# Editing a nanobody against an AfsA-related hotdog domain

The starting design is a 125-residue nanobody that sits against an AfsA-related hotdog domain-containing protein from Gammaproteobacteria, mainly through CDR2 and CDR3. Nothing here has been assayed, so all structures and effects on binding are a model's predictions.

Target sequence, possibly one domain of the protein: MCSLEKFVNDKSNVNSHKKQDENILIGASEPVEHKNNLYVMPLIIDERCELMSDHQTGQHIQGMLLVEAGRQAFIAVTEEWIYSKEVGRYYVINEMAINFSNFVFPLPALIHFEFFEKDINDRRGRFKGQVRVTQNQTVCATMDVSFTVYPSSMIYKKEKDLADVAVNTALLNVVTEIQQVAHA

Starting nanobody: QVQLVETGGGLVQAGGSLRLSCAASGRTDSLNAMAWFRQAPGTEREFVALISPGGRSHYADSVKGRFVISRDNDKNMAYLQMNSLKSEDTAIYYCGAESPTGKYSGGLVDMIAYWGQGTQVTVSS

Structure prediction before any mutation:
């Protein structure tokens, strides 16, 4: 069912929010028929990847590369299987916790992403799930994640409004402080 | 709150083609994936094909290469083009749709919140 040959070296359908192909760490995902909330994809190891170049530690894959692969996985699965491609989306990671239980070597490996909760409306989607990295049928890393997805236009407006308030508050505090010093 | 109506079933000779349509009505702005399942007499409902809102598709091994699922989100339609039909494709074909909310476990059949009443496809040899 989940053959590594099926997943290896196919980056053409991956939406991981990375600019360069050598920084893409996952292949195309597929749903699993016996578990409707589970998606499986290969881990793609490219020696030109910036994280690989900066953090090589000998004979195994560094933990930070697995964290990045996990991030790419839940974003790509959500973009490709949950949403249409017509609207740009902004991902906010609410919680993320990773546990490393076994080394991952530069050999074939799989990434699994499992949704635990989905709650989608026209303003945002809220998700909870788990990324698992496996090699030789062994779980090597587990990343629990909670994230919220907004249309880019909505989050941009919200961020702008909050930034305007923060700037105005900071300016008022500085003016008040200067006035207090000047009249003391 | 969502109704699904299948059309396009019928009798066809082996090797022939049929195109099924599924029209969704009601609160269709809440739909996610759409899918086709089928059920032959005395069997459980079997997954055929699934399509995401963005157009990603997934097929059962038994139909891959012969069937094509598609959707038109503006018209709230899903389609199943069935080519190179075999007698073992004879079944009632059901359209299904996932709702956007839930805590999910189980197989692809369990993601479906809304079902159509089905349309009969009969393939004669």

Numbering runs sequentially along each chain, without an antibody scheme. Residues belong to the nanobody unless labelled as the target's.

In CDR2, L50, S52, R56 and H58 gather around target W81 on a helix, while P53 rests on target I82. R56 also forms salt bridges with target E30 and E80. CDR3 pairs its backbone with a target strand at K118 and I120, then crosses the target loop from E33 to N37. Each mutant is made from, and compared with, the best design so far, called the current lead.

## P100S

P100 in CDR3 rests against target I120 and shares a backbone hydrogen bond with it. With serine here, the nanobody is predicted to bind more weakly. No reliable pose emerges, but losing the proline ring may cost both nonpolar contact and loop rigidity.

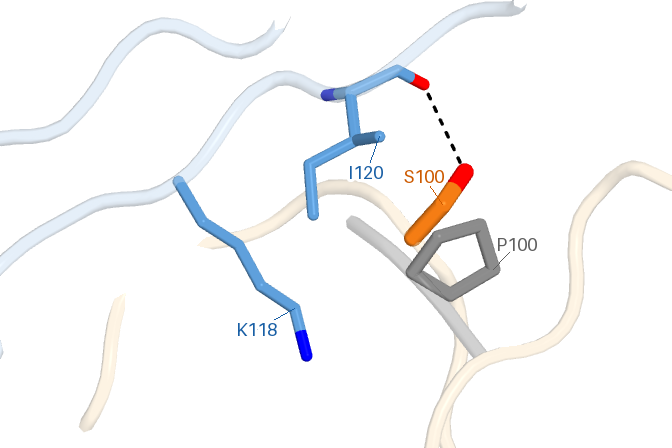
P100S beside target K118 and I120, with the old side chain gray, the new one orange and target residues blue. Throughout, dashed lines are the polar contacts of just the one model drawn; the description keeps to bonds found in a majority of the models.

## P53K and L108Y

P53 contacts target I82, while L108 lies against target E33 and bonds to its backbone. Changing them to lysine and tyrosine is predicted to diminish binding sharply. The model cannot place this mutant with confidence. Either larger side chain could crowd its site, and their effects cannot be separated.

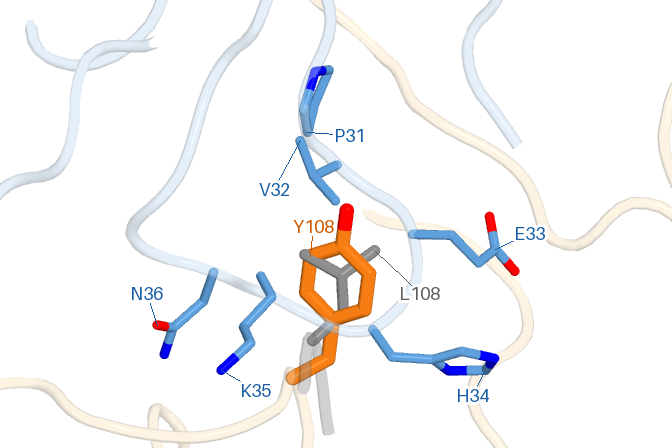
The L108Y edit with target residues P31 through N36.

## G106E

G106 makes a backbone hydrogen bond with target N36. When it becomes glutamate, predicted affinity decreases. The new contacts are uncertain. Glycine allows backbone angles that other residues find costly, and this arrangement of CDR3 may depend on that freedom.

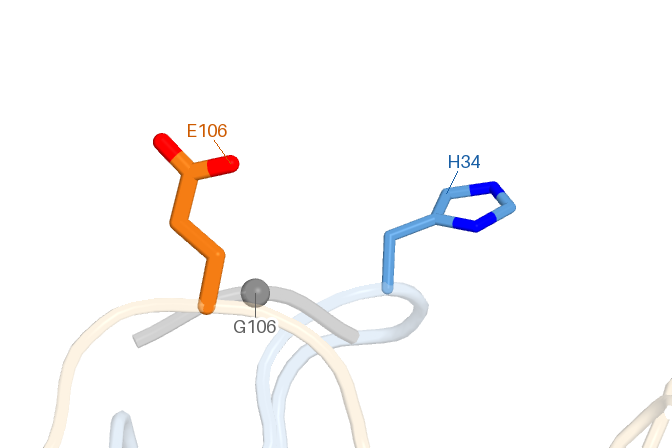
G106E near target H34.

## G106Y

Tyrosine now replaces the same glycine, the backbone partner of target N36. The edit is predicted to destabilize the complex, and the pose is again unresolved. Similar results from acidic and aromatic side chains suggest that losing glycine is the shared problem.

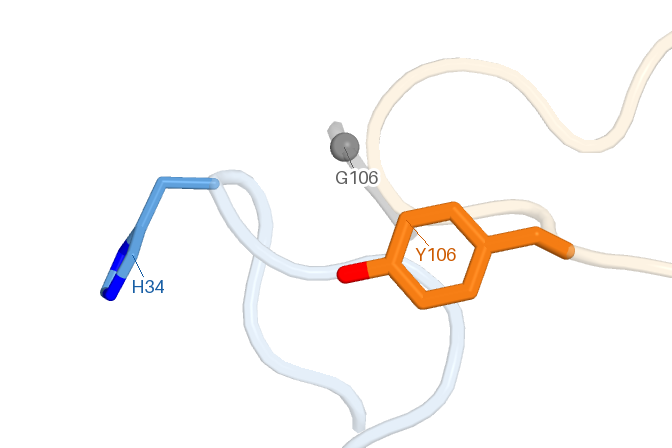
G106Y laid onto the earlier design's pose, near target H34.

## G54W

G54 in CDR2, which only grazes target Y83, S84 and K85, becomes tryptophan. This mutant is predicted to bind far more weakly. There is no dependable structure to inspect, though an indole ring may be too large for the space, or the turn may need glycine.

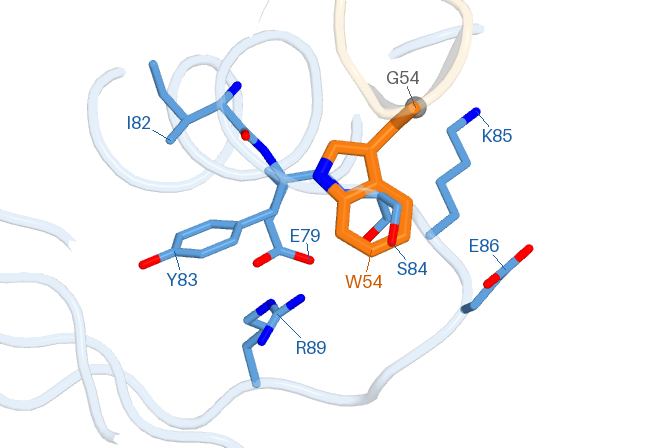
G54W overlaid on the earlier design's pose, with target residues including I82, Y83, S84 and K85.

## P53S

Serine replaces P53, the proline lying against target I82. Predicted affinity decreases steeply, and no clear binding mode remains. Since a small replacement does badly too, bulk need not explain the earlier mutant containing P53K. The ring probably supplies both a hydrophobic contact and the shape of the CDR2 turn.

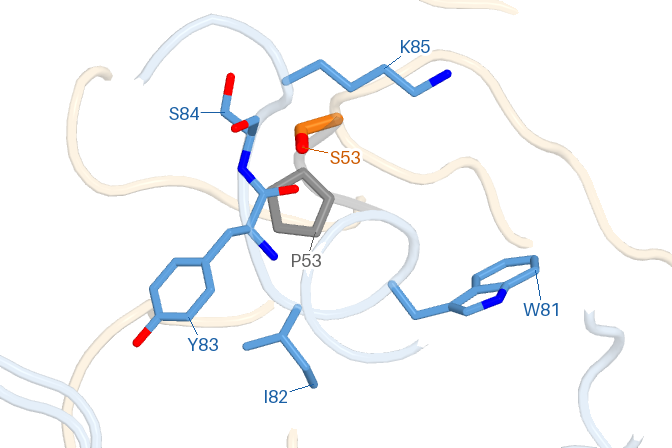
P53S with target residues W81 through K85.

## P100S and L108P

This mutant puts serine at P100, next to target I120, and proline at L108, which touches target E33 and bonds to its backbone. The pair is predicted to boost binding and becomes the current lead.

S100 keeps the backbone bond to target I120 and adds one from its hydroxyl. P108 lies against target H34 and K35. Framework residue F47 shifts from target E33 to target H34, which H58 now also touches and hydrogen-bonds, while G106 and G107 lose their bonds to target N36. Because P100S alone is unfavorable, L108P appears to make the difference, perhaps by changing how CDR3 meets the target loop. Its effect without S100 is untested.

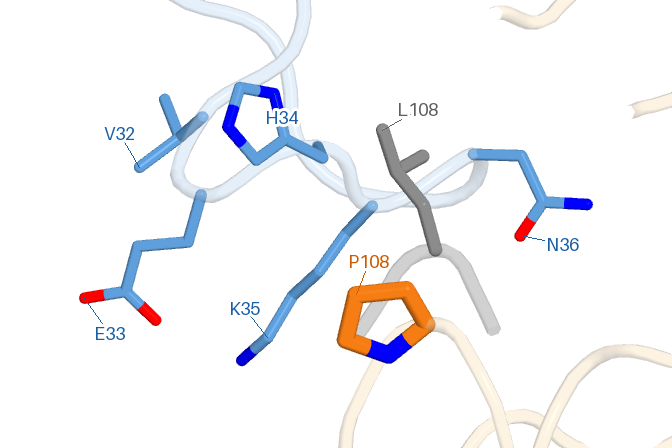
The L108P edit with target residues V32 through N36.

## G106N

In the current lead, G106 only brushes target K35. Changing it to asparagine leaves predicted affinity about the same, and the edit is not kept. N106 is equally peripheral, although Y104 loses some contacts with the target strand. Position 106 may be more permissive now that its backbone bond is gone, or asparagine may simply imitate glycine's geometry better than glutamate and tyrosine do.

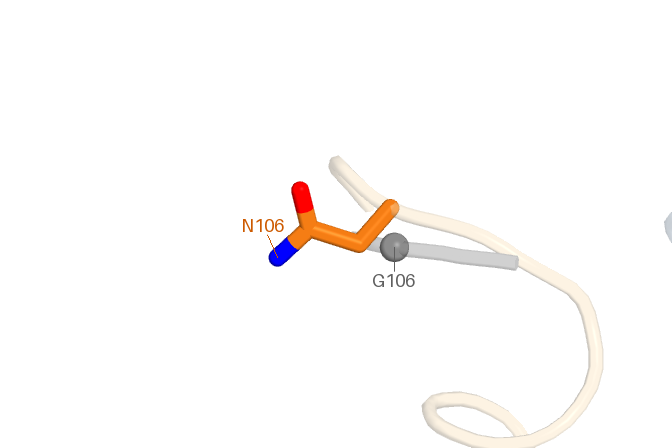
G106N, with no target residue close enough to draw.

## S57G

S57, at the fringe of target W81, is trimmed to glycine. Predicted binding is essentially unchanged, so the current lead stays. G57 remains marginal, which suggests the serine side chain contributes little. S52 and S100 lose hydrogen bonds to the target backbone, with no evident cost.

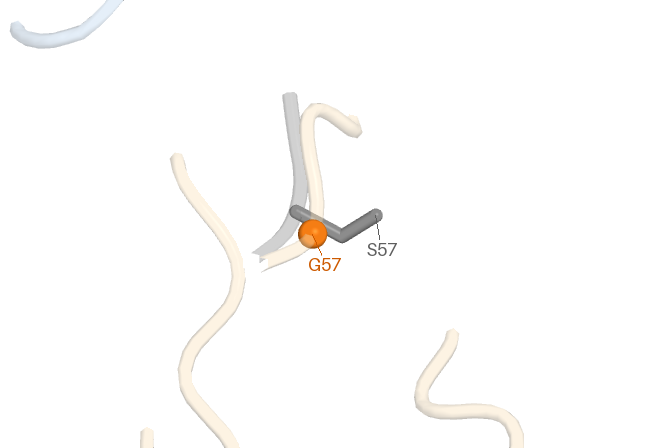
S57G, with no target residue within drawing range.

## N32E

N32 in CDR1 makes glancing contact with target W81, I82 and K118. Glutamate here is predicted to destabilize the complex severely. Its placement is uncertain, but a longer, charged side chain may be hard to accommodate beside the hydrophobic helix residues, even with a lysine nearby.

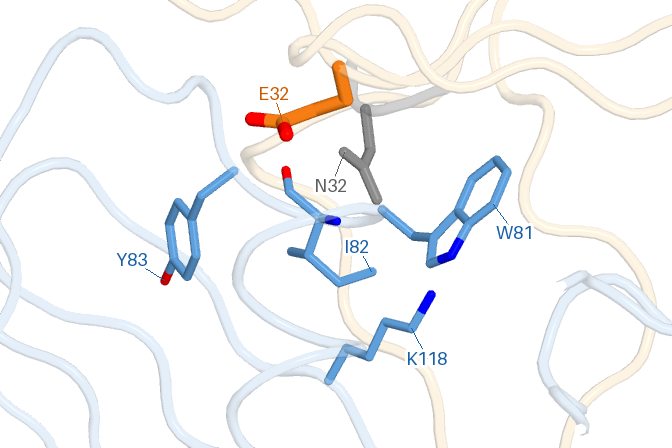
N32E among target W81, I82, Y83 and K118.

## Y59F and T101L

Y59, which skims target H34, becomes phenylalanine, and T101, which rests on target D119, becomes leucine. The mutant is predicted to bind much more weakly and has no trustworthy pose. Both edits remove a hydroxyl. Leucine beside an aspartate is a plausible mismatch, but neither edit is tested alone.

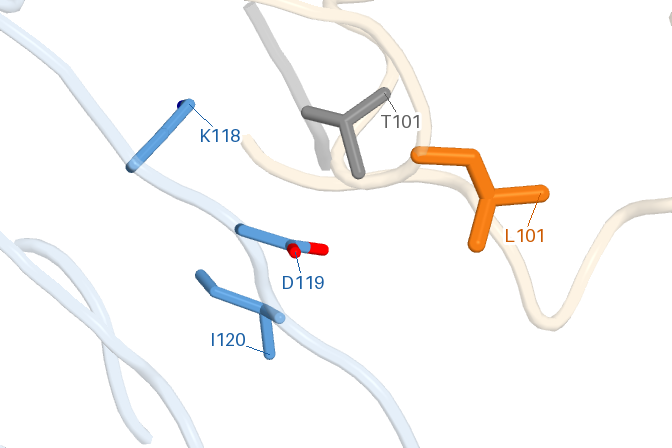
T101L laid onto the earlier design's pose, with target K118, D119 and I120.

## E98D

E98 hydrogen-bonds to target N36 and lies along target K118, forming a salt bridge. On shortening it to aspartate, predicted affinity increases, and this mutant becomes the current lead.

D98 keeps the hydrogen bond and salt bridge, and N32 gains a bond to the backbone of target I82. The shorter acid probably does the same job with less flexibility to lose on binding, and may let neighboring residues settle better.

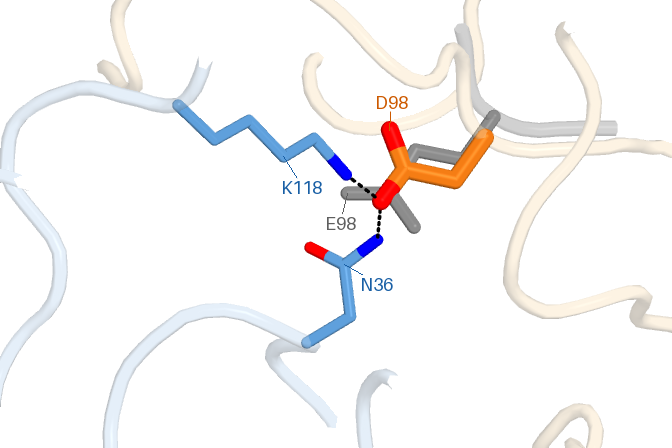
E98D with target N36 and K118.

## D98E and T101S

D98, the partner of target N36 and K118, returns to glutamate, while T101, against target D119, becomes serine. Together they are predicted to diminish binding greatly.

E98 resumes its earlier contacts, S101 hydrogen-bonds to target D119 in place of threonine's packing, and M111 loses touch with target N37. Undoing E98D probably explains part of the drop. Its size hints that threonine's methyl group matters too, although T101S is never tried alone.

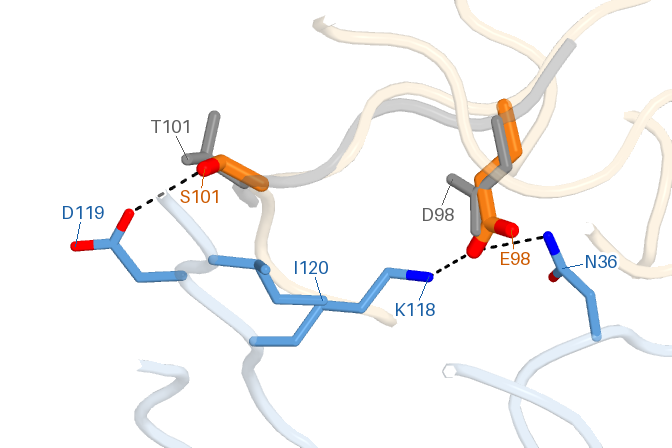
D98E and T101S with target N36, K118, D119 and I120.

## S100E

S100 sits against target I120, bonding to its backbone through both main chain and hydroxyl. With glutamate here, predicted affinity decreases markedly. The model offers no firm pose. A long acidic side chain may disturb the strand pairing or be repelled by nearby target D119 and D122.

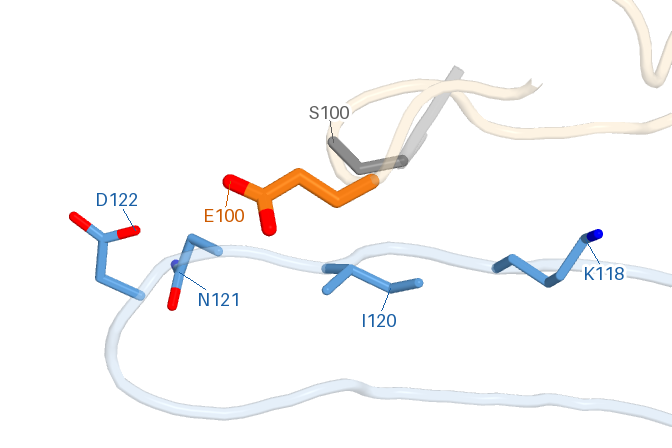
S100E beside target K118, I120, N121 and D122.

## H58Q

H58 touches target P31, H34 and W81 and hydrogen-bonds to that histidine. Its replacement by glutamine is predicted to destabilize the complex substantially.

Q58 still reaches target P31 and H34, but loses the hydrogen bond and the tryptophan contact. L50 also parts from target W81, and R56 loses its salt bridge to target E30. The flat imidazole ring seems to organize this patch in a way a flexible amide cannot.

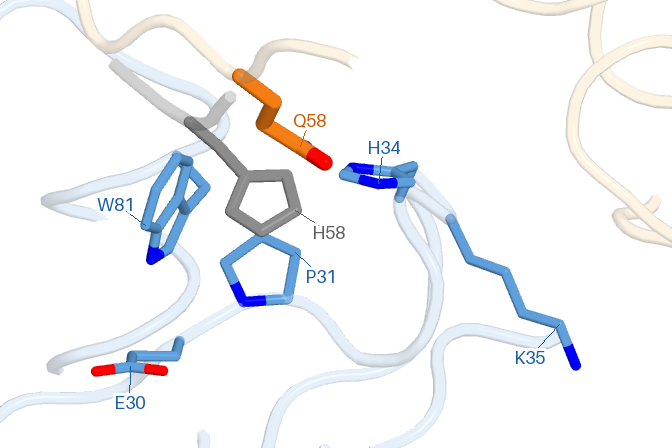
H58Q with target E30, P31, H34, K35 and W81.

## Y104A

Y104 nestles among target N37, F115, F116 and K118, with hydrogen bonds to the last two. Cut back to alanine, it gives a mutant predicted to bind far more weakly.

A104 retains only the contact and backbone bond with target F116. P108 also loses target H34, and M111 loses target N36 and N37. The tyrosine likely acts as a wedge between the target's strand and loop, supporting the rest of CDR3.

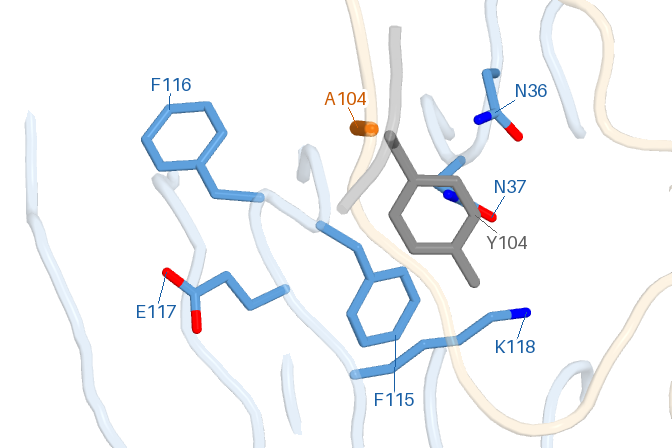
Y104A with target N36, N37 and F115 through K118.

## M111Q

M111 lies against target N36 and N37. Glutamine at this position is predicted to stabilize the complex, and the edit joins the current lead.

Q111 touches target K35 and hydrogen-bonds to target N37 and the backbone of target N36. Y104 gains packing against target N36 while giving up packing against target F116. Glutamine has about the reach of methionine, and its amide probably suits this polar loop better than a thioether does.

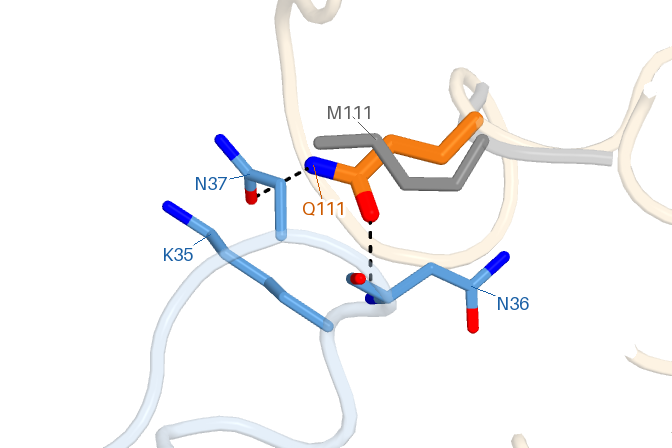
M111Q beside target K35, N36 and N37.

## S100V and K103R

S100, paired with the backbone of target I120, becomes valine, and K103, against target E117, becomes arginine. Predicted affinity holds roughly level, and neither edit is carried forward.

V100 keeps the backbone bond and adds side-chain contact with target I120, R103 forms a salt bridge with target E117, and Q111 gains packing against target N37. These added contacts do not explain the flat result.

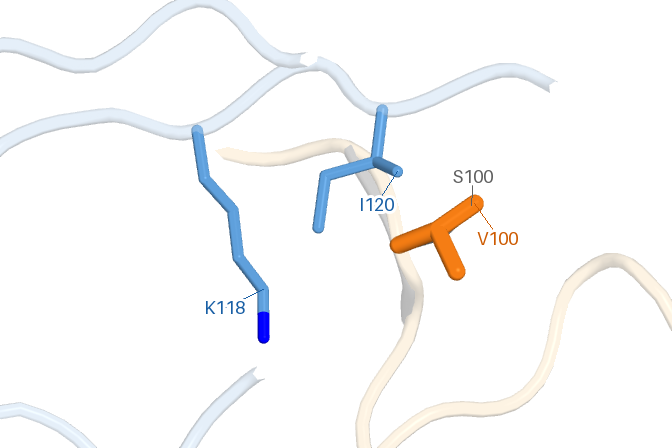
The S100V edit with target K118 and I120.

## The final design and what the target favors

The best design overall carries E98D, P100S, L108P and M111Q. It is predicted to bind far more tightly than the starting nanobody, and its interface is modelled with confidence.

Final sequence: QVQLVETGGGLVQAGGSLRLSCAASGRTDSLNAMAWFRQAPGTEREFVALISPGGRSHYADSVKGRFVISRDNDKNMAYLQMNSLKSEDTAIYYCGADSSTGKYSGGPVDQIAYWGQGTQVTVSS

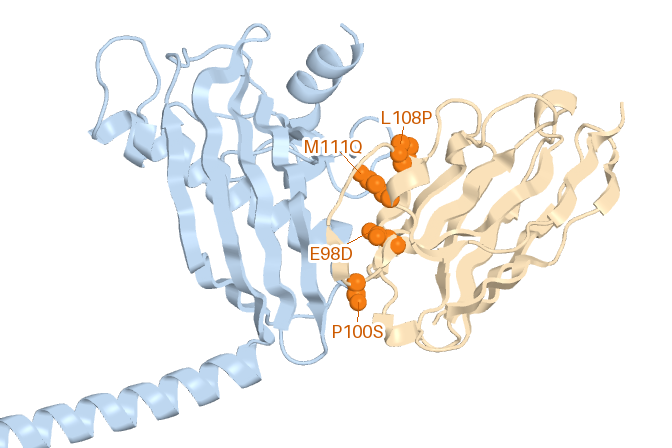
The whole final complex, with the target pale blue, the binder pale orange and side chains that differ from the start as orange spheres.

At the target helix, the predictions favor the original CDR2: L50, S52 and R56 around target W81, R56 paired with target E80, proline at 53 against target I82, and histidine at 58 linking helix and loop. N32 offers a short, neutral hydrogen-bond partner beside them.

Along the target strand, they favor backbone pairing through positions 100, 102 and 104, a short acid at 98 facing target K118, and the full tyrosine at 104. Threonine is the safest choice seen at 101. Position 100 appears to suit compact, uncharged residues, with serine supported only alongside P108. At the target loop, the preferred combination is proline at 108 and a polar amide at 111.

The predictions argue against glutamate at 32 or 100, tryptophan at 54, and removing the rings at 53, 58 or 104. They also favor keeping glycine at 106 while its backbone bonds to target N36. Light contact does not make a position free to change, as 32 and 54 show, and an added hydrogen bond or salt bridge does not by itself mean higher predicted affinity.